The target is KhpA, a small RNA-binding protein from Clostridia.

Target sequence: MADLNKLLTDISRSIVDDPDGVTVTEISNENGTVCFELNVSENDVGKVIGRHGRIAKAIRMVMKAAASTEGKRVSVDIR

The starting binder was an antibody Fv, with these heavy and light variable domains: VH: QVQLQQSGAELVRPGTSVKISCKASGYALLGYHIGWVKQRPGHGLEWIGDIIIVDGETNYNEKFKGKATLTADTSSSTAYMQLSSLTSEDSAVYFCATRVGDYVYWGQGTTLTVSS VL: DIQMTQSSSSFSVSLGDRTTITCKASEDIKNRLAWFQQKPGNAPRLLISGGSTLATGVPSRFSGSGSGKDYTLSITSLQTEDVATYYCQQDRRRPYTFGGGTKLEIK

Structure prediction before any mutation:
């Protein structure tokens, strides 16, 4: 079983300056959809979002692919 | 420095459509959900839906499916809400808003008046 | 959909007094509750997030409490600038619904 929380956490920690400021919270897990809330340190928001939002889009695409291999859907809210 | 700037007031006839814009200043907002809220006098606040500007992903309140269509343009950092088949029930102030950490940023509101 | 109920639509309260505004959810929202203040002609202003976290720049006379389905906004030492309508909103799951609002007036 893929650990979607760990995956999102590991990706996020790998691209920020403050890995200890990364938290991933499961908001809900209903009807085959799991929703995560991603928090990072204020100075790291730009790294997670990326220029023109491209990093955030890439993170969401990877998470959707990983969830799909488990027959699940995933949503990531960046906070 | 973060700001949501909405388009101006609209006065329109029933049965037409209108498109309200919400420009996000601060490129970090492109990866956050931009929500839309309706406020009619005496009816409080209603959440319409949200959209992520960078990929166009939308979520709708079932009440507003068929009424509201949310779109976005990444290059202009702008979210849009189109309201169709307008009636007097659509006369309201419409807000865009986004939550970033412990902050919530609101646009200034767009007043829509549907008059026969 | 999660229904949010604010049982009182309006209060009249004396300057300097304490008042509370309540908000009840139809199911456990796990502290995913915000309180907003809105004055006529303005966008709402965040007061409290997460049920109890005071937003930056909000006077400490505002506080939030509660858990599960039942939440309370407290205002101590009421000031004239506190005349406004107060809304709760849940962000536990979409659609992110609001309470009906509570209008606060000074006697």
């Amino acid at each position: 079983m893929a650990d979607l929380n760990k995956l999102l956490t590991d990706i996020s920690r790998s691209i920020v300056d403050d890995p200890d400021g990364v938290t991933v919270t499961e908001i809900s897990n209903e009807n085959g959809t799991v929703c995560f809330e991603l928090n990072v340190s204020e100075n790291d928001v730009g790294k997670v979002i990326g220029r023109h939002g491209r990093i955030a889009k890439a993170i969401r695409m990877v998470m959707k692919a990983a969830a799909s291999t488990e027959g699940k859907r995933v949503s990531v809210d960046i906070r | 420095q973060v700001q949501l700037q909405q388009s101006g007031a609209e006065l329109v006839r029933p049965g037409t459509s209108v498109k309200i814009s919400c420009k996000a200043s601060g490129y970090a907002l492109l990866g956050y959900h931009i929500g839309w809220v309706k406020q009619r006098p005496g009816h409080g606040l209603e959440w319409i839906g949200d959209i992520i500007i960078v990929d166009g992903e939308t979520n709708y309140n079932e009440k507003f499916k068929g009424k509201a269509t949310l779109t976005a343009d990444t290059s202009s950092s702008t979210a849009y809400m189109q309201l169709s088949s307008l009636t007097s029930e659509d006369s309201a102030v419409y807000f865009c808003a986004t939550r970033v950490g412990d902050y919530v940023y609101w646009g200034q509101g767009t007043t829509l008046t549907v008059s026969s | 959909d999660i229904q949010m109920t604010q049982s009182s639509s309006s209060f009249s309260v004396s300057l300097g007094d304490r008042t509370t505004i309540t908000c009840k959810a139809s199911e456990d929202i796990k502290n995913r509750l915000a309180w907003f203040q809105q004055k006529p002609g303005n966008a709402p202003r965040l007061l409290i997030s997460g049920g109890s976290t005071l937003a930056t720049g909000v006077p400490s006379r505002f506080s939030g409490s509660g858990s599960g389905k039942d939440y309370t906004l407290s205002i101590t030492s009421l000031q004239t600038e506190d005349v406004a309508t107060y809304y709760c909103q849940q962000d536990r799951r979409r659609p992110y619904t609001f309470g009906g609002g509570t209008k606060l007036e000074i006697k």

The site spanned helices bearing I49, K57, R60 and K64, the loop around H52, and strands bearing I27, E37 and D77, ending at R79. Binder residues carry the prefix H: (heavy) or L: (light), target residues carry none, and numbering is sequential along each chain. All structures and binding outcomes here were computed, and none was measured. Each candidate was compared with the best so far, called the working design.

## Candidate 1

The edit H:A28Q lengthened a CDR-H1 alanine that only grazed I49. The candidate was a better predicted binder and became the working design. Glutamine also just brushed I49, and H:H33 lost its hydrogen bond to D77, so the contacts left the gain unexplained.

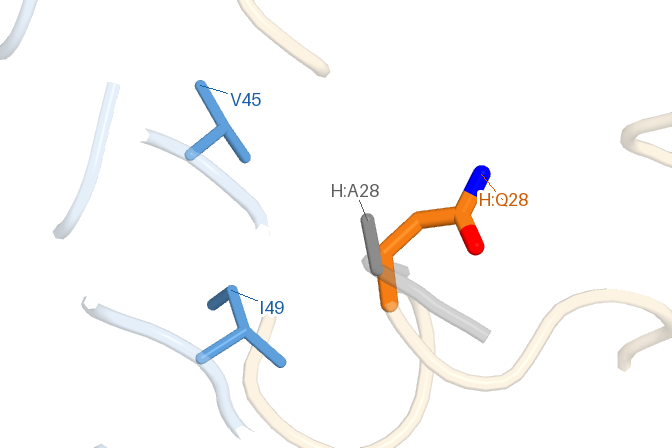
H:A28Q beside target V45 and I49, with the old side chain gray, the new one orange and target residues blue. The close-ups each come from a single predicted structure, whose polar contacts are dashed; a bond that most other predictions lack is treated as absent in the text.

## Candidate 2

H:Q28Y+H:L30Q+H:G101R altered the light touch on I49, a leucine lying against H52, and a CDR-H3 glycine at the edge of R79. The result was a predicted gain, and all three edits were carried forward.

H:Y28 packed against G46 and I49, while H:Q30 kept the H52 contact. H:R101 reached E42 and hydrogen-bonded to the V40 backbone. A flat ring suits the helix surface that a glycine exposes, and arginine suits an acidic neighborhood, but neither could be credited separately.

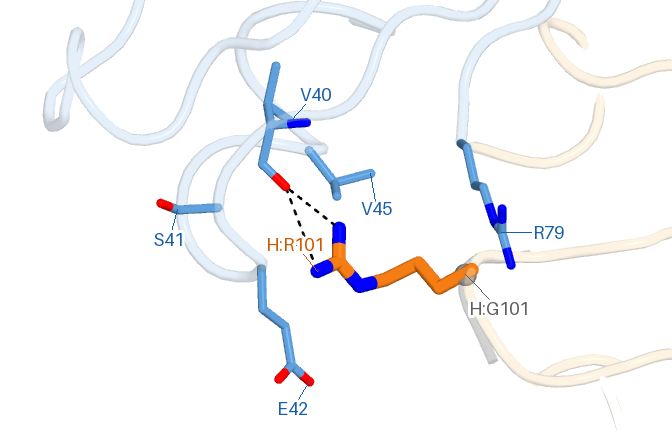
H:G101R with target V40, S41, E42, V45 and R79.

## Candidate 3

In H:Y32Q+H:E57R+L:Y96L, the outgoing residues were a tyrosine resting on I49, I78 and R79, a glutamate salt-bridged to K64, and a tyrosine hydrogen-bonded to D77. The combination was predicted to be severely damaging. No reliable pose emerged. Losing aromatic packing, placing a positive charge near K64 and removing a hydroxyl could each have contributed.

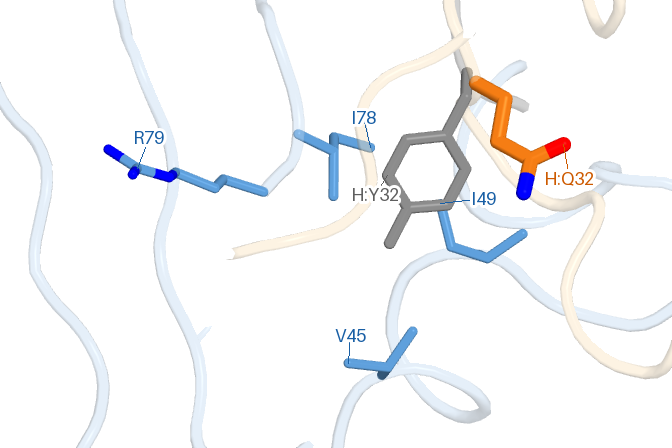
H:Y32Q, laid onto the earlier design's pose, with target V45, I49, I78 and R79.

## Candidate 4

L:R93K exchanged a CDR-L3 arginine that formed a salt bridge with E30. The edit was predicted to be tolerated, without advantage, and was not kept. Lysine made the same bridge, as might be expected of another long, positive side chain.

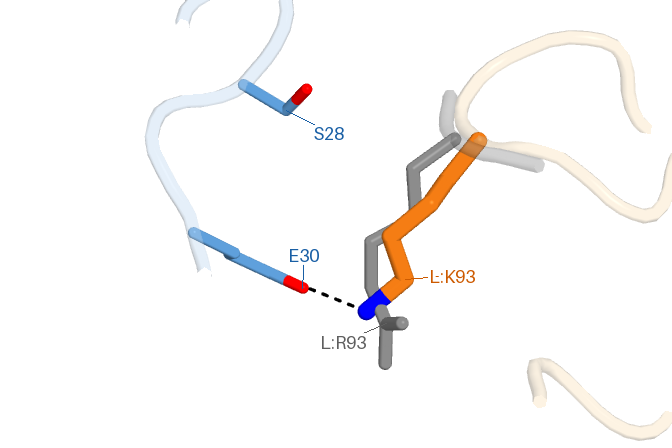
L:R93K with target S28 and E30.

## Candidate 5

H:G31I added a branched side chain where glycine had hydrogen-bonded to R60 through its backbone. This candidate was inferior by the score.

Isoleucine packed against I49, A56 and I78, but H:Y32 lost I49 and I78, and H:Q30 left H52. New contacts from H:Y27 to H52, H:D55 to K64 and H:E57 to S75 did not compensate. The isoleucine probably competed with H:Y32 for the same hydrophobic patch.

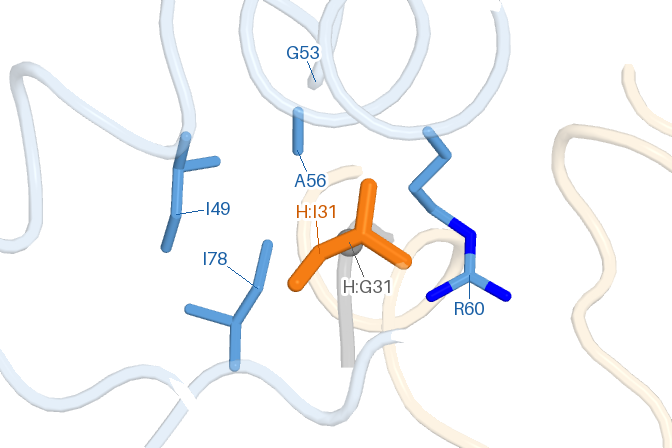
H:G31I with target I49, G53, A56, R60 and I78.

## Candidate 6

H:R99V+L:R92V+L:R94T replaced three arginines. H:R99 lay against the like-charged R79, L:R92 hydrogen-bonded to the I27 backbone, and L:R94 paired with D77. A large predicted loss followed, and the complex could not be modelled with confidence. Any relief of repulsion at R79 may have been outweighed by losing the polar links to the strands, which short, branched side chains could hardly reach.

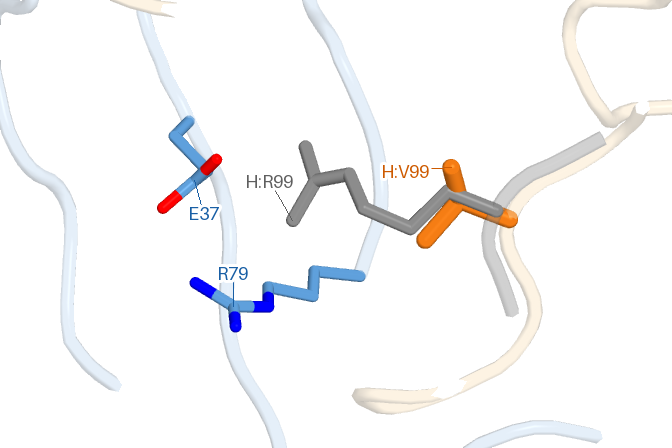
H:R99V, laid onto the earlier design's pose, with target E37 and R79.

## Candidate 7

H:Y28W+L:Y96S enlarged the ring lying on G46 and I49 and shortened the tyrosine bonded to D77. The pair made a poorer predicted binder.

Tryptophan kept both contacts and added G50, but serine had no lasting contact with the target. The bridge from L:R94 to D77 disappeared, as did H:Y32's packing on I78. Weaker support around D77 was a plausible cause, though the tryptophan could not be cleared.

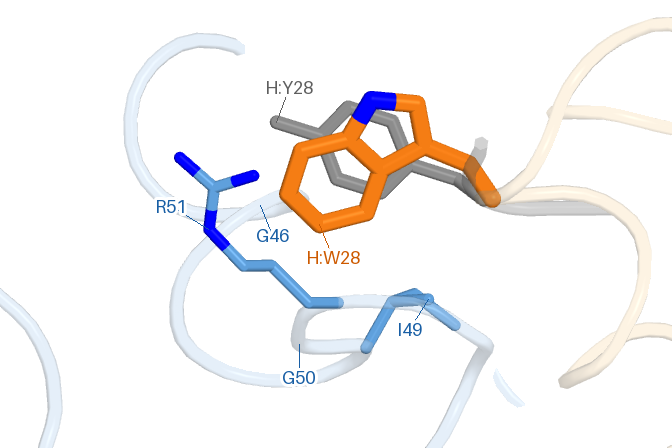
H:Y28W with target G46, I49, G50 and R51.

## Candidate 8

L:R93Y put an aromatic ring in place of the arginine paired with E30. The score was essentially unchanged, and the working design stayed. Tyrosine only skimmed I27 and S28, L:R92 gained packing on I27, and H:Y32 lost I78. The E30 bridge appeared dispensable, unless the new packing had offset its loss.

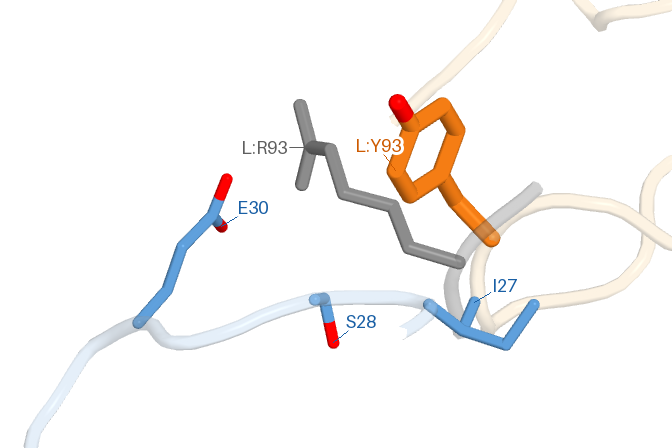
L:R93Y with target I27, S28 and E30.

## Candidate 9

L:R32N changed a CDR-L1 arginine that formed a salt bridge with E37 but also sat near the positive R79. The edit was predicted to be damaging.

Asparagine made only a glancing contact with R79. The E37 bridge went, along with the L:R92 bond to I27 and H:Y32's contact with I78. Attraction to E37 was apparently worth more than the repulsion from R79 cost.

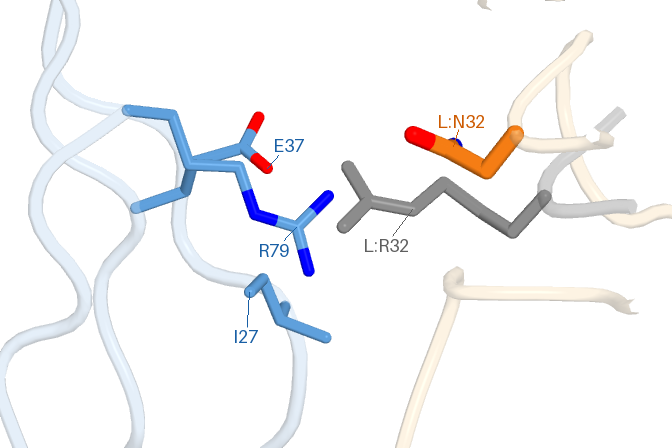
L:R32N with target I27, E37 and R79.

## Candidate 10

L:R93S swapped the partner of E30 for a small, neutral residue. Predicted binding held about level, and the edit was not adopted. Serine made no persistent target contact. Since lysine, tyrosine and serine all performed like arginine, this salt bridge probably contributed little.

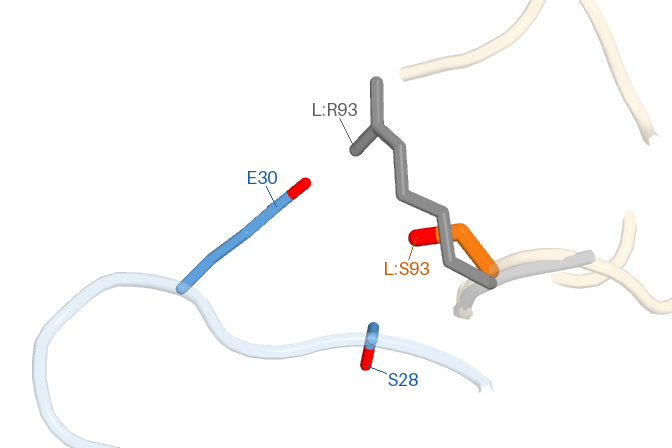
L:R93S with target S28 and E30.

## Candidate 11

H:Y28W+H:E57L replaced the tyrosine on G46 and I49 and the CDR-H2 glutamate paired with K64. The candidate was far inferior by the score.

Tryptophan packed only on I49, and leucine scarcely reached R60. H:Q30 lost H52 and H:Y32 lost I78, while H:Y27 picked up H52 and H:R101 bonded to the R79 backbone. Removing an acid from beside a basic helix was a likely cost, but both candidates containing H:W28 had also fallen short.

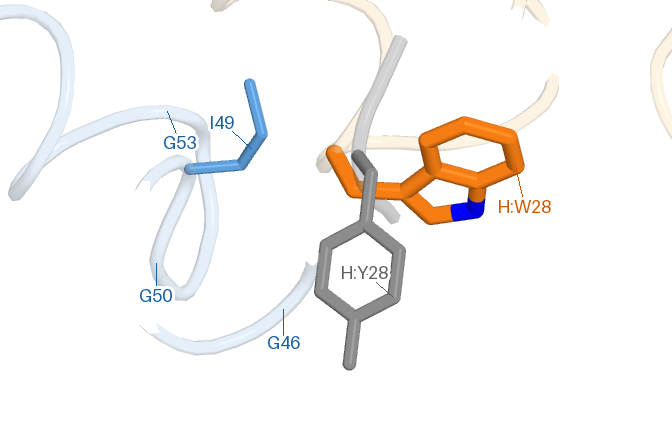
H:Y28W with target G46, I49, G50 and G53.

## Candidate 12

H:Y27F+H:V54P+H:D102Y changed a tyrosine skirting G50 through G53, a valine packed against G53 and K57, and an aspartate with no regular target contact. This was a much poorer predicted binder. With no trustworthy pose, the cause stayed uncertain. Proline may have distorted CDR-H2, or the bulky tyrosine may have disturbed CDR-H3.

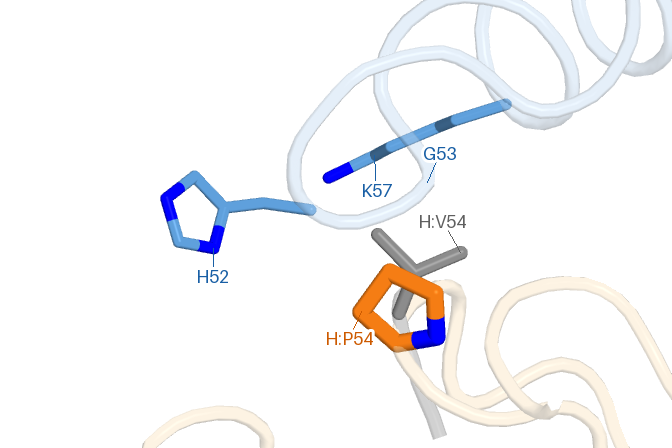
H:V54P with target H52, G53 and K57.

## Candidate 13

H:H33A trimmed a histidine that, in the working design, packed against D77 and hydrogen-bonded to it. The edit was predicted to be advantageous and was carried forward.

Alanine made no stable contact itself. However, H:D55 traded its packing on K57 for a salt bridge with K64, and H:E57 gained a hydrogen bond to S75. The smaller residue may have let CDR-H2 settle more favorably, although those same new bonds had accompanied a loss in candidate 5.

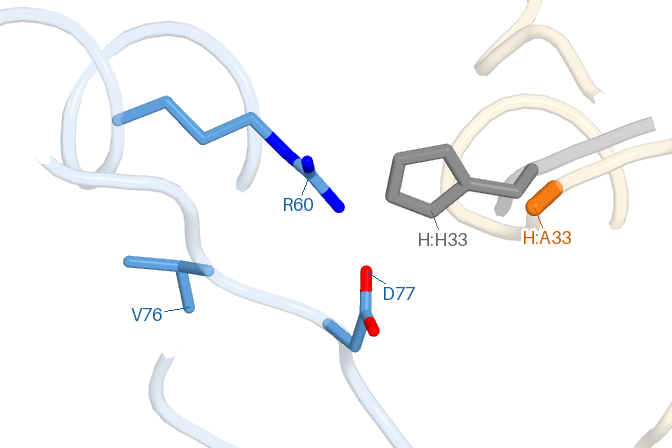
H:H33A with target R60, V76 and D77.

## Candidate 14

L:R92Y replaced the arginine hydrogen-bonded to the I27 backbone. It brought neither a predicted gain nor a loss and was set aside. Tyrosine merely brushed I27. L:D91 gained a backbone hydrogen bond to R79, while H:D102 lost a salt bridge it had by then formed with R79. These shifts may have balanced, and the I27 bond seemed nonessential.

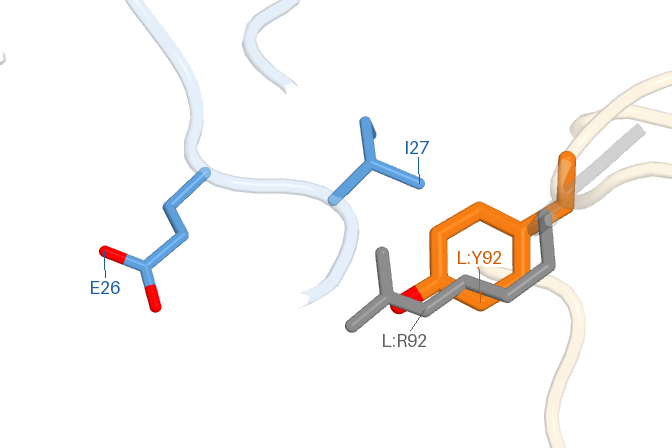
L:R92Y with target E26 and I27.

## Candidate 15

H:Y27W enlarged a tyrosine that had no consistent target contact in the working design. The outcome was a predicted loss. Tryptophan packed on G46, I49 and G50, while H:Y28 lost G46. As with H:G31I, the new side chain seemed to displace a neighbor from surface that was already well covered.

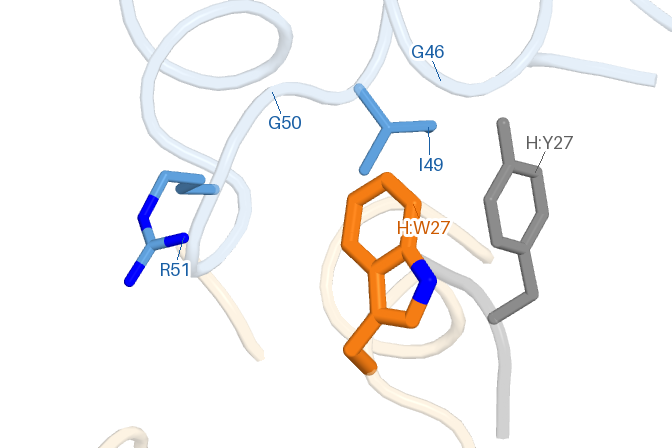
H:Y27W, with the old binder laid onto the new pose, beside target G46, I49, G50 and R51.

## Candidate 16

H:Y27M+H:Y32W changed that same non-contacting tyrosine and the one lying across I49, I78 and R79. Together they were predicted to be highly damaging.

Methionine stayed clear of the target, and tryptophan retained only I78. H:D55 slipped from K64 back to K57, H:E57 lost S75, and H:D102 lost R79. The larger ring probably fitted poorly, although H:Y27M could have affected the loop's shape.

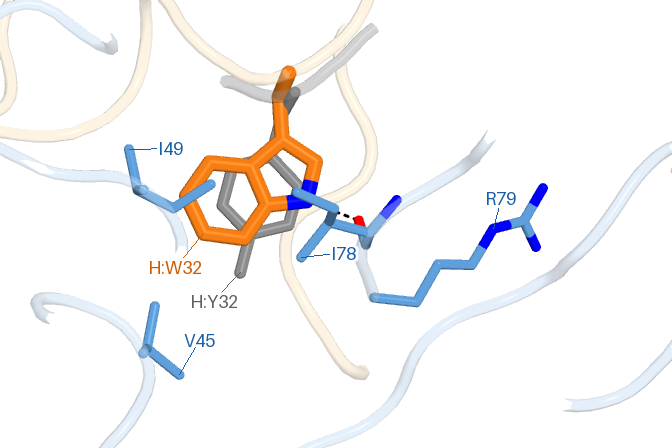
H:Y32W with target V45, I49, I78 and R79.

## Candidate 17

L:D91N+L:R93K neutralized an aspartate without steady target contact and exchanged the arginine paired with E30. The candidate was superior by the score, and both edits were kept.

Asparagine still made no steady contact, and lysine preserved the E30 bridge. Elsewhere, H:Y32 and H:R101 gained hydrogen bonds to the R79 backbone, and H:D55 packed on R60. Because L:R93K alone had been neutral in an earlier background, an indirect effect of L:D91N was the likelier explanation, though that edit was never tried alone.

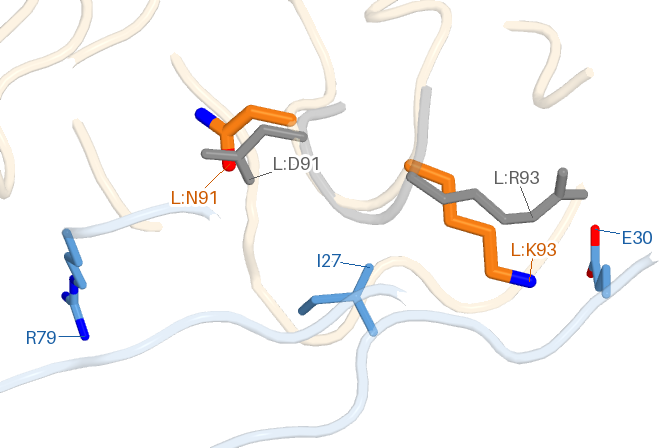
L:D91N+L:R93K with target I27, E30 and R79.

## The final design

Candidate 17 was the best overall, a far better predicted binder than the start, with a confidently modelled interface. Its net edits were H:A28Y+H:L30Q+H:H33A+H:G101R+L:D91N+L:R93K.

Final sequences: VH: QVQLQQSGAELVRPGTSVKISCKASGYYLQGYAIGWVKQRPGHGLEWIGDIIIVDGETNYNEKFKGKATLTADTSSSTAYMQLSSLTSEDSAVYFCATRVRDYVYWGQGTTLTVSS VL: DIQMTQSSSSFSVSLGDRTTITCKASEDIKNRLAWFQQKPGNAPRLLISGGSTLATGVPSRFSGSGSGKDYTLSITSLQTEDVATYYCQQNRKRPYTFGGGTKLEIK

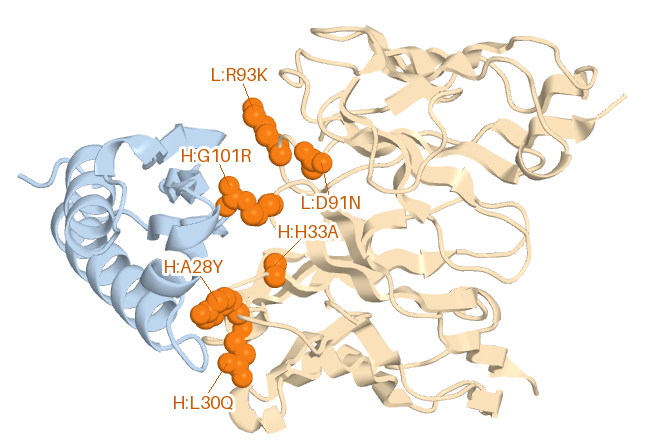
The whole final complex, with the target pale blue, the binder pale orange and side chains that differ from the start as orange spheres.

## What the target wanted

The predictions favored tyrosines at H:28 and H:32, covering G46, I49, G50, I78 and R79, with glycine at H:31 and alanine at H:33 apparently leaving them and nearby loops room. Added bulk at H:27 or H:31 displaced neighbors, and no candidate with tryptophan in CDR-H1 did well. H:Q30 lay on H52, while H:I52 and H:V54 packed along the helix from G53 to R60.

The favored designs also matched charges region by region. Acidic H:D55 and H:E57 faced R60 and K64, and H:D102 faced R79. Arginines at L:32 and L:94 paired with E37 and D77, and H:R101 reached the V40 and R79 backbones. Of these, only L:R32 was replaced alone, so the others rested on contacts and combined edits. L:92 and L:93 were permissive, and the best design had a neutral L:91.

The predictions argued against crowding the I49 patch, removing the acid opposite K64, or stripping the partners of E37 and D77, including L:Y96. They gave no support to adding a contact at the expense of a neighbor's fit.